# Interface changes in a nanobody against a Dikarya cupin-domain protein

The target is a cupin type-2 domain-containing protein from Dikarya.

Target sequence: MSFPHQPNTEPPKDMAVFKNLAGVASLSDKFRRVLWTGRNSQLVVMTIPVGGEIGEEIHTVDQHLLFLSGSAEAIVNGKTDRVGPGDIVIVPAGAQHNFINKGETPLILSTVYAPAEHKETTVHESLEEGERLEEEGKDEPPSWAQDLHKKA

Starting nanobody, numbered sequentially along the chain: QVKLEESGGGSVQAGGSLRLSCAASGHTDNIVRMGWFRQVPGKEREGVARIFILTGSTWYADSVRDRFTISQDNAKNTVYLQMNSLKLEDTAIYYCTLQLLEYGERITSYYVWGQGTQVTVSS

Backbone model:
Amino acid sequence: MSFPHQPNTEPPKDMAVFKNLAGVASLSDKFRRVLWTGRNSQLVVMTIPVGGEIGEEIHTVDQHLLFLSGSAEAIVNGKTDRVGPGDIVIVPAGAQHNFINKGETPLILSTVYAPAEHKETTVHESLEEGERLEEEGKDEPPSWAQDLHKKA
Amino acid sequence: QVKLEESGGGSVQAGGSLRLSCAASGHTDNIVRMGWFRQVPGKEREGVARIFILTGSTWYADSVRDRFTISQDNAKNTVYLQMNSLKLEDTAIYYCTLQLLEYGERITSYYVWGQGTQVTVSS
Repeated sequence: MSFPHQPNTEPPKDMAVFKNLAGVASLSDKFRRVLWTGRNSQLVVMTIPVGGEIGEEIHTVDQHLLFLSGSAEAIVNGKTDRVGPGDIVIVPAGAQHNFINKGETPLILSTVYAPAEHKETTVHESLEEGERLEEEGKDEPPSWAQDLHKKA
Repeated sequence: QVKLEESGGGSVQAGGSLRLSCAASGHTDNIVRMGWFRQVPGKEREGVARIFILTGSTWYADSVRDRFTISQDNAKNTVYLQMNSLKLEDTAIYYCTLQLLEYGERITSYYVWGQGTQVTVSS
């Protein structure tokens, strides 16, 4: 099955539209797929299998997670909440977090990182592949997705 | 900078045990996670276990769950991997890894890898 969108590899200058984002996200059977990378943020969709998790991690960017299908236990700095479709969780930079699929169907979400966290072409098959690539330095965002924040 | 020193590798018969150690030295103030990957020649590296230093939270690969235990001694910036009930398929080079944060105008993250230590399990 082919996914209907190609990620941009250059700094975007025009409007990007992802009609029926929940439907589009459901077509991705990948743990993580980058849809769009701008100078200040990055849009990603994720599918977490039944019994799976996003994985415990600490990242240095803010992350907004909008849940589209399924249910999860959100854990951020030890505080927990159960979330489902229509809910958003915001993880500030430096917070230790995880999201565990507590449902009986795949957990599907869209997420925005600010600034970008992943390489602009990233598709991760699994949590394990993603963590390996990240620790090996093979998943870094493009230089142009970092420049506007140097002045602050 | 930060350096990692692994020790405790070697040869053992199936069913036996080994304990790996990994000590971090240098500018260690902001280490947030330490862990282990392993690699069989010709294959990709595989995560084995990790521990978040502040909370003690742990993770294990399914292939080692209930046989391996990761633990920490924060006074020494050291983590240990106790490997019990070793199997032939546990034969690999084991790498210690860590994540550290650097605080400036922006938070940044760095990963450090050790040189690796060989574990060989024989029948």

The structures and the outcomes described here are all computed; they reflect how good each interface is predicted to be, and no experiment stands behind them.

## CDR3 near Ile58 and the 134–135 helix

Design 1 changed Leu101 to Glu and Tyr111 to Leu, both in the nanobody's CDR3. It ranked much worse than the starting nanobody, which remained the current lead. In the lead, Leu101 rested against target Ile58, while Tyr111 hydrogen-bonded to target Glu134 and lay against Glu134 and Glu135. The variant could not be placed reliably, so its own contacts are unknown. A likely reason is that glutamate put a negative charge where a greasy side chain had met Ile58, while leucine could not replace the tyrosine's hydrogen bond. The two effects cannot be separated.

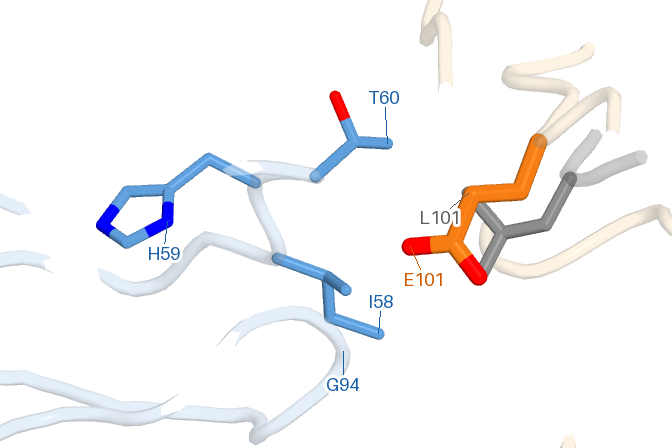
Leu101 to Glu, with the variant laid onto the earlier design's pose, near target residues Ile58, His59, Thr60 and Gly94; the old side chain is gray, the new one orange and the target blue. The close-ups each come from a single predicted structure, whose polar contacts are dashed; the description keeps to bonds found in a majority of the models.

## CDR1 facing Ile58 and Glu135

Design 2 changed Val32 to Ala and Arg33 to Leu in CDR1. Predicted binding was greatly reduced, and the starting nanobody was kept. Val32 had packed against target Ile58, and Arg33 had formed a salt bridge with target Glu135. No trustworthy pose came out for the variant. The result would fit the loss of positive charge opposite Glu135, since leucine cannot form a salt bridge; the smaller alanine may also have given up some contact with Ile58.

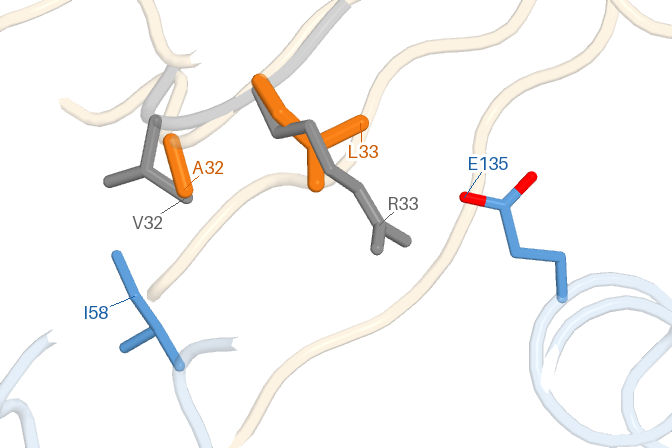
Val32 to Ala and Arg33 to Leu, with the variant laid onto the earlier design's pose, near target residues Ile58 and Glu135.

## CDR2 residue 52 and the CDR3 tip

Design 3 combined Phe52 to Val in CDR2 with Arg106 to Thr and Ile107 to Leu in CDR3. This set ranked far below the current lead and was not carried forward. Phe52 had covered a patch of the target made by Glu56, Glu57, Ile58 and Gln96. Arg106 had packed on Pro115 and His149 and hydrogen-bonded to His149, and Ile107 had sat against Thr60 and Ala93. The variant's interface was not predicted with confidence. Valine is smaller than phenylalanine and has no aromatic ring, so reduced cover over the 56–58 loop is a plausible cause, though any of the three changes could have contributed.

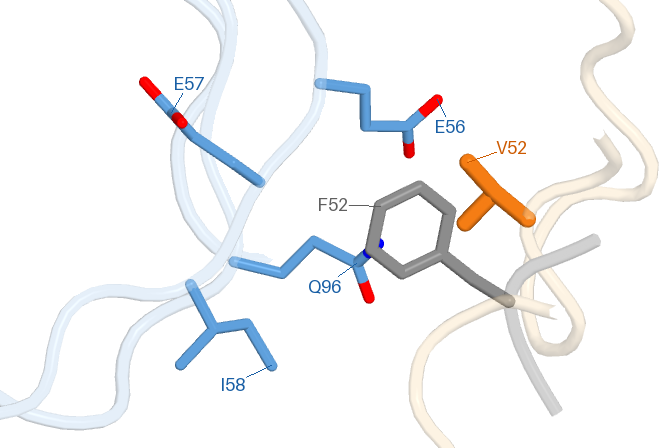
Phe52 to Val near target residues Glu56, Glu57, Ile58 and Gln96.

Design 4 changed Phe52 to Trp and Gln99 to Lys. It ranked far better than the starting nanobody and became the current lead, so both changes were carried forward. Trp52 kept the whole patch that Phe52 had covered. Gln99 had used its side chain to hydrogen-bond to the backbone of target Ile58; Lys99 retained that bond and added a salt bridge with target Glu57. Elsewhere, Arg50 now packed on Glu131 and Thr97 on Glu135, while hydrogen bonds from Thr55 to Gln96 and from Tyr111 to Glu134 disappeared. The new pairing of opposite charges at residue 99 probably helped, but the larger aromatic at 52 arrived with it and the two were not tested apart.

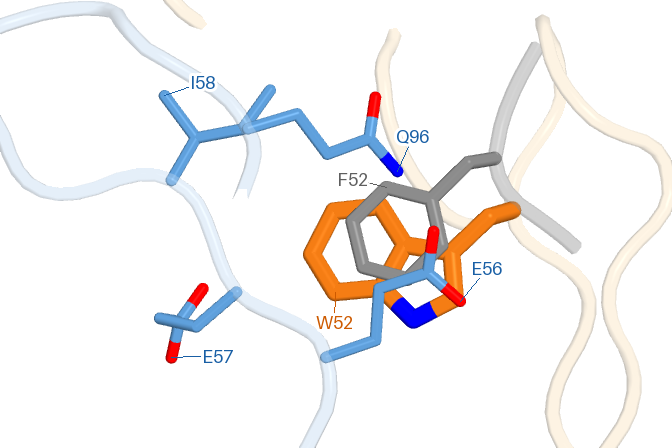
Phe52 to Trp near target residues Glu56, Glu57, Ile58 and Gln96.

Design 5 changed Leu54 to Asp in CDR2, and Arg106 to Pro and Ile107 to Lys in CDR3. The set was expected to enhance affinity, a plain gain though not as large as the previous one, and all three changes entered the new lead. Residue 54 had no steady contact with the target before or after. At 106, packing moved from target Leu148 to Gln146. Lys107 still lay against Thr60 but no longer touched Ala93. Leu101 gained contact with Thr60, and Arg50 lost its packing on Glu131, though not its salt bridge there. These shifts are small and do not clearly explain the improvement, nor do they show which change mattered.

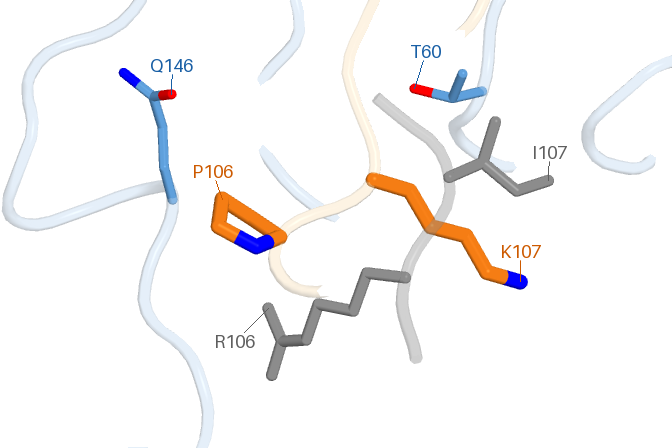
Arg106 to Pro and Ile107 to Lys, with the old binder laid onto the new pose, near target residues Thr60 and Gln146.

## Arg50 and the base of CDR3

Design 6 changed Arg50 to Ser, Thr97 to Leu and Leu101 to Asp. It ranked much worse, and the lead stood. Arg50 in CDR2 had formed a salt bridge with target Glu131. Thr97 had hydrogen-bonded to Glu135 and packed on it, and Leu101 had nestled against Ile58 and Thr60. With the variant, the model did not settle on a dependable arrangement. All three replacements look unfavorable on simple grounds: serine has no charge to offer Glu131, leucine cannot hydrogen-bond through its side chain, and aspartate brings a charge to a largely nonpolar contact.

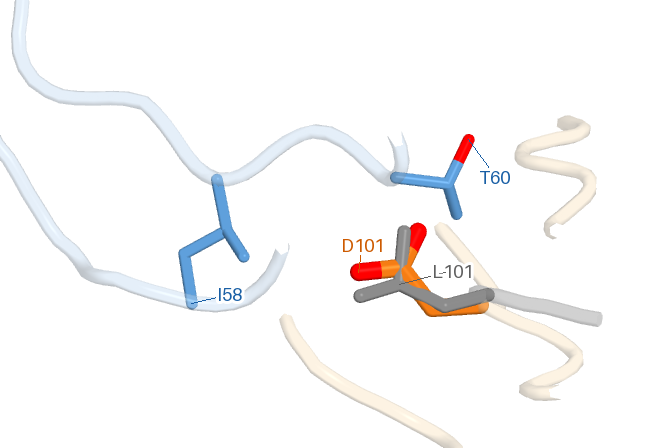
Leu101 to Asp, with the variant laid onto the earlier design's pose, near target residues Ile58 and Thr60.

Design 7 paired Leu98 to Trp with Leu101 to Glu. Affinity was expected to be strongly reduced, so neither change was kept. Leu98 had only grazed target Glu135, whereas Leu101 had been in fuller contact with Ile58 and Thr60. Again there was no reliable pose to compare. The charge introduced at 101 is the simpler suspect, but the much bulkier tryptophan at 98 could also have disturbed the loop.

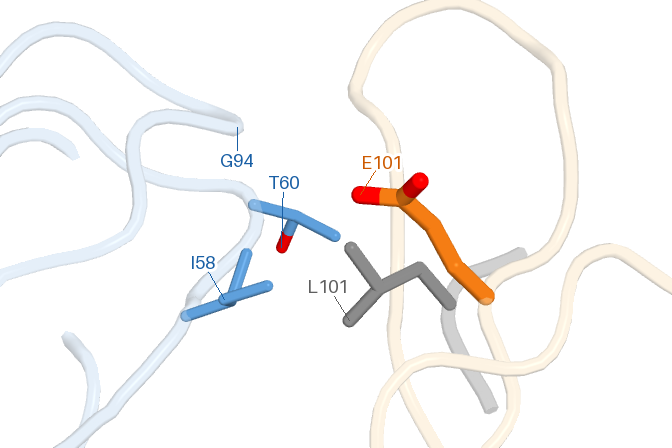
Leu101 to Glu, with the variant laid onto the earlier design's pose, near target residues Ile58, Thr60 and Gly94.

## Residue 52, CDR1 and the CDR3 tip

Design 8 changed Trp52 to Arg, Lys107 to Gln and Thr108 to His. Predicted binding fell sharply, and the lead was unchanged. Trp52 had spread over Glu56, Glu57, Ile58 and Gln96; Lys107 had packed on Thr60, which Thr108 scarcely met. An arginine might have been attracted to the two glutamates, yet no confident interface was found. One reading is that positive charge did not make up for the lost aromatic surface, although the changes at 107 and 108 leave room for doubt.

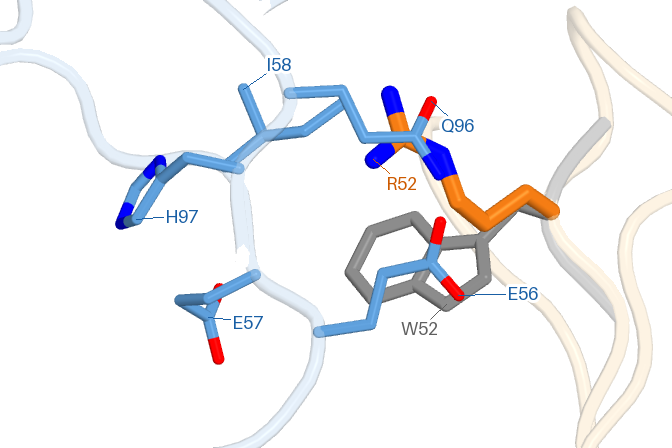
Trp52 to Arg, with the variant laid onto the earlier design's pose, near target residues Glu56, Glu57, Ile58, Gln96 and His97.

Design 9 changed Arg33 to Ile, Ser57 to Gly and Pro106 to Val. It was much the weaker design by prediction, and the lead was retained. Arg33 had held its salt bridge with target Glu135, Ser57 in CDR2 had hydrogen-bonded to Glu56, and Pro106 had packed on Gln146. How the variant would sit on the target could not be determined. Isoleucine is uncharged and glycine has no side chain to bond with, so two polar links to target glutamates were probably lost together.

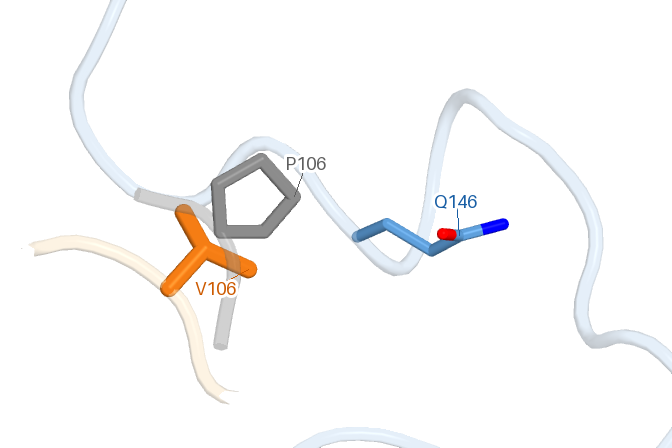
Pro106 to Val, with the variant laid onto the earlier design's pose, near target residue Gln146.

## CDR3 between Thr60 and the acidic helix

Design 10 changed Ser109 to Phe and Tyr111 to Lys. It ranked far worse than the lead, which was kept. Ser109 had made only marginal contact with target Thr60, while Tyr111 had packed on Glu134 and Glu135. The variant's placement was too uncertain to read. Lysine could in principle pair with those glutamates, but it lacks tyrosine's ring, and phenylalanine at 109 is far larger than serine. Either might be to blame.

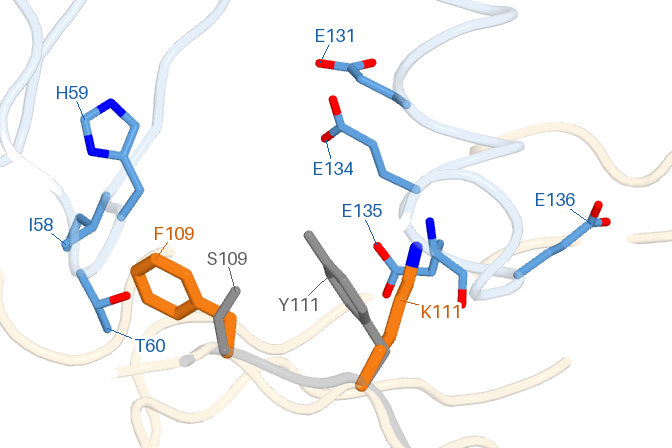
Ser109 to Phe and Tyr111 to Lys, with the variant laid onto the earlier design's pose, near target residues Ile58, His59, Thr60, Glu131, Glu134, Glu135 and Glu136.

Design 11 brought together Thr97 to Ile, Leu101 to Thr and Ser109 to Leu. Predicted binding was heavily reduced, and the lead stayed in place. Thr97 had both bonded to and packed on target Glu135, Leu101 had packed on Ile58 and Thr60, and Ser109 had hardly met Thr60. The prediction gave no firm contacts for the variant. The changes in effect swapped polar for greasy at 97 and greasy for more polar at 101, which probably suited neither neighborhood.

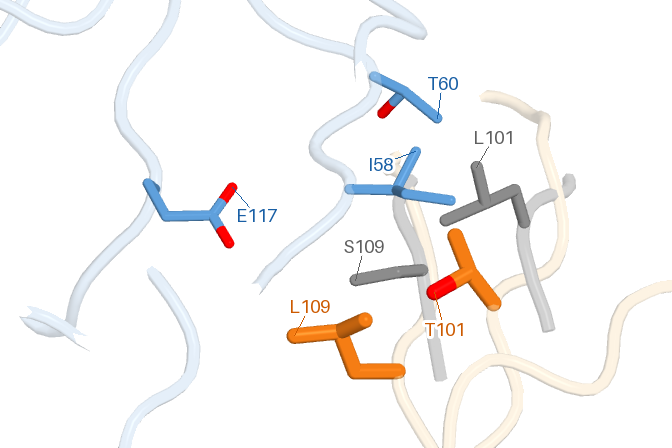
Leu101 to Thr and Ser109 to Leu near target residues Ile58, Thr60 and Glu117.

Design 12 changed Leu98 to Phe, Leu101 to Ile and Tyr111 to Phe. Despite such conservative replacements, it ranked much worse and was set aside. Here contacts could be compared: Ile101 still packed on target Ile58 and Thr60, and Phe111 still packed on Glu134 and Glu135. Residue 98 went from a slight touch on Glu135 to no steady contact. Among the arginines, Arg50 switched its salt bridge from Glu131 to Glu135, Arg33 gained one with Glu131, and Arg45 lost its salt bridge with Glu136. With gains and losses mixed, the contacts do not account for so large a drop.

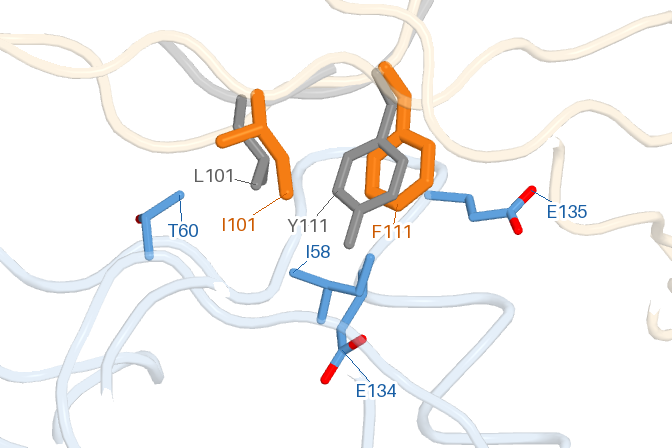
Leu101 to Ile and Tyr111 to Phe near target residues Ile58, Thr60, Glu134 and Glu135.

## CDR2 and CDR3 over the 56–58 loop

Design 13 changed Thr55 to Tyr, Lys99 to Ile and Thr108 to His. It was expected to bind far less tightly, and the lead did not change. Lys99 had joined a salt bridge with target Glu57 to a hydrogen bond with the backbone of Ile58. Thr55 and Thr108 had merely brushed Gln96 and Thr60. No secure pose was obtained. Isoleucine can make neither of the lysine's polar contacts, which is the most direct explanation, although the bulkier residues at 55 and 108 may have added to the harm.

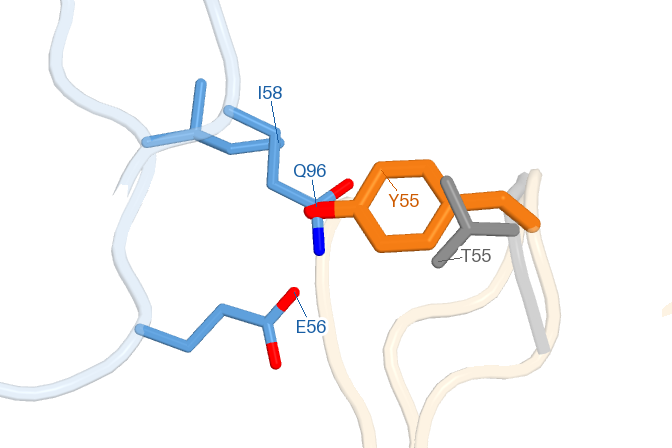
Thr55 to Tyr, with the variant laid onto the earlier design's pose, near target residues Glu56, Ile58 and Gln96.

Design 14 changed Trp52 to Phe and Pro106 to Arg. Predicted binding was essentially unchanged, and the lead was kept. Phe52 covered the same four target residues as Trp52. Arg106 exchanged packing on Gln146 for a hydrogen bond to it, and Thr55 gained a hydrogen bond and packing on Gln96. It appears that either aromatic can serve at 52, though a small cost there could have been hidden by a gain elsewhere.

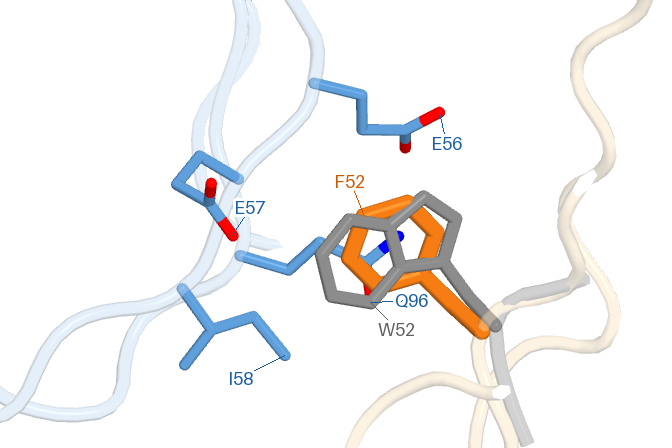
Trp52 to Phe near target residues Glu56, Glu57, Ile58 and Gln96.

## Arginines, Thr97 and CDR3 opposite the glutamates

Design 15 changed Arg33 to Ala, Lys107 to Ala and Thr108 to Val. It ranked far worse, leaving the lead as it was. Arg33 had paired with target Glu135, Lys107 had packed on Thr60, and Thr108 had made little contact. The variant yielded no interface that could be trusted. Two positive charges were removed beside a strongly acidic target surface, and the one at 33 had been in a salt bridge, so its loss is the likelier cause.

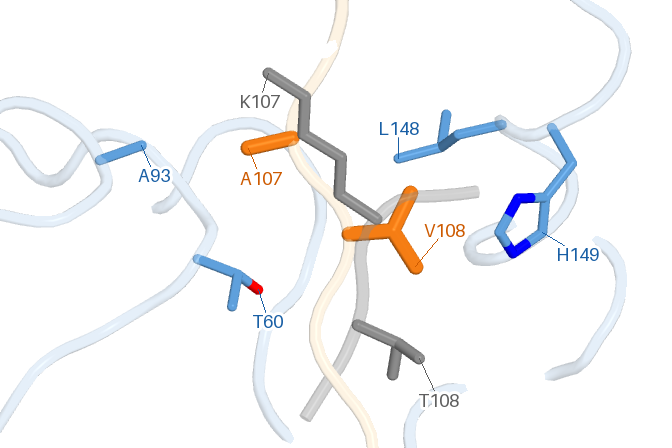
Lys107 to Ala and Thr108 to Val near target residues Thr60, Ala93, Leu148 and His149.

Design 16 changed Arg50 to Asn and Thr97 to Ser. Predicted binding was much reduced, and both changes were dropped. Arg50 had formed its salt bridge with target Glu131; Thr97 had contacted Glu135. The new contacts could not be resolved. Asparagine is polar but uncharged, so it could not restore the salt bridge. Serine keeps a hydroxyl and is only slightly smaller than threonine, which makes the change at 50 the stronger suspect without proving it.

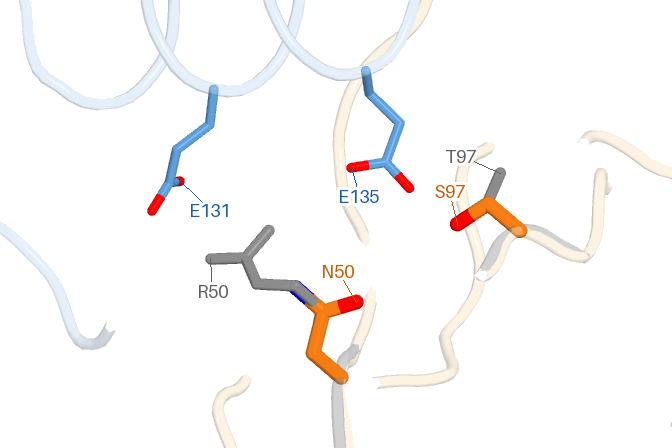
Arg50 to Asn and Thr97 to Ser, with the variant laid onto the earlier design's pose, near target residues Glu131 and Glu135.

Design 17 changed Leu98 to Pro, Lys99 to Gly and Tyr111 to Ser. It fell far behind the lead, which was retained. Lys99 had bound Glu57 and the backbone of Ile58, Tyr111 had packed on Glu134 and Glu135, and Leu98 had contributed little directly. The model offered no convincing pose. Glycine and serine removed most of two side chains that had met the target, a probable reason for the fall.

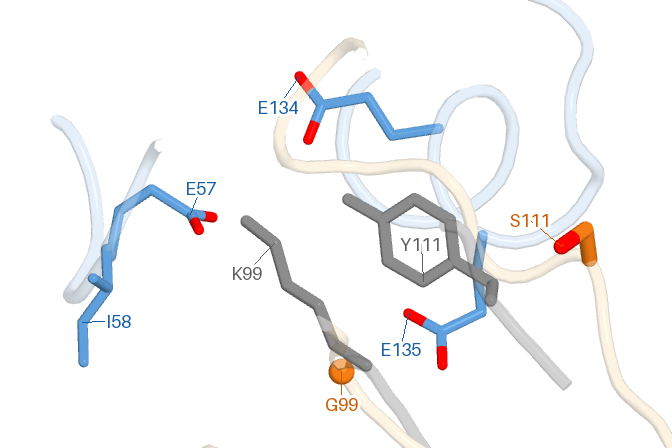
Lys99 to Gly and Tyr111 to Ser, with the variant laid onto the earlier design's pose, near target residues Glu57, Ile58, Glu134 and Glu135.

## CDR2 residue 57 and Glu56

Design 18 changed Ser57 to Arg and Thr108 to Arg. It ranked about level with the lead, which was not replaced. Ser57 had hydrogen-bonded to target Glu56; Arg57 instead packed on that residue and formed a salt bridge with it. Residue 108 still barely reached Thr60. The added charge pairing looks favorable on paper, yet no net benefit was predicted, and the contacts do not show why.

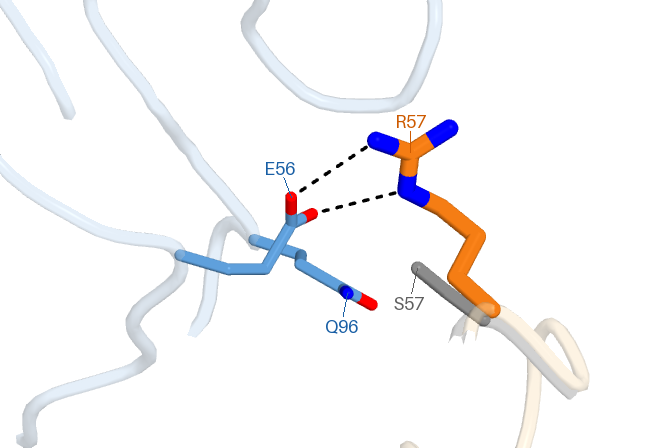
Ser57 to Arg near target residues Glu56 and Gln96.

## The overall best design

Design 5 was the overall best, and was predicted to be far better than the starting nanobody. It carries Phe52 to Trp, Leu54 to Asp, Gln99 to Lys, Arg106 to Pro and Ile107 to Lys.

Best design: QVKLEESGGGSVQAGGSLRLSCAASGHTDNIVRMGWFRQVPGKEREGVARIWIDTGSTWYADSVRDRFTISQDNAKNTVYLQMNSLKLEDTAIYYCTLKLLEYGEPKTSYYVWGQGTQVTVSS

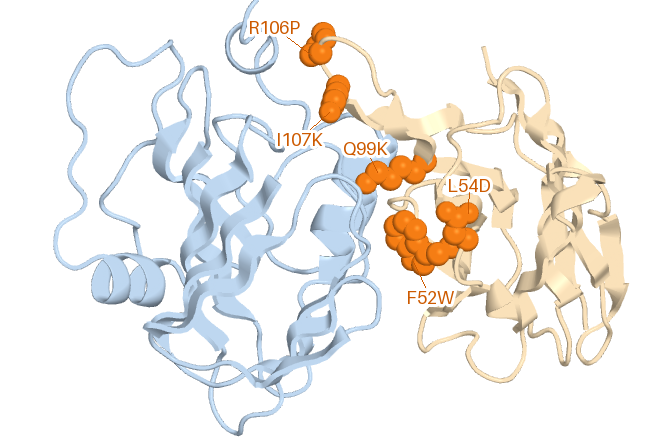
The whole final complex, with the target pale blue, the binder pale orange and the side chains that differ from the start shown as orange spheres.

## What this target wants from a binder

The predictions favor a binder that sets positive charge against the target's glutamates and nonpolar or aromatic surface against Ile58 and its neighbors. Arginine at 33 and 50 faces Glu135 and Glu131, and every design with an uncharged replacement at either position ranked much worse. Lysine at 99 suits Glu57 and the backbone of Ile58; isoleucine and glycine there both came with large losses.

Position 52 favors a broad aromatic, tryptophan or phenylalanine, over valine or arginine. Position 101 favors leucine against Ile58 and Thr60: acidic residues and threonine fared badly, as did isoleucine, for less obvious reasons. Tyrosine at 111 and threonine at 97 are also best left alone, since no design that altered them held its rank. Positions 57 and 106 seem more tolerant, as arginine at each was accepted without predicted loss.

Nearly all of these lessons come from changes made together, so they are preferences, not proven rules. The clearest things to avoid are removing the arginines that face the glutamates, placing acid beside Ile58, and stripping the aromatic from position 52. Extra positive charge is not a remedy everywhere: it brought no predicted gain at 57, and the designs that put it in place of the aromatics at 52 and 111 ranked far worse.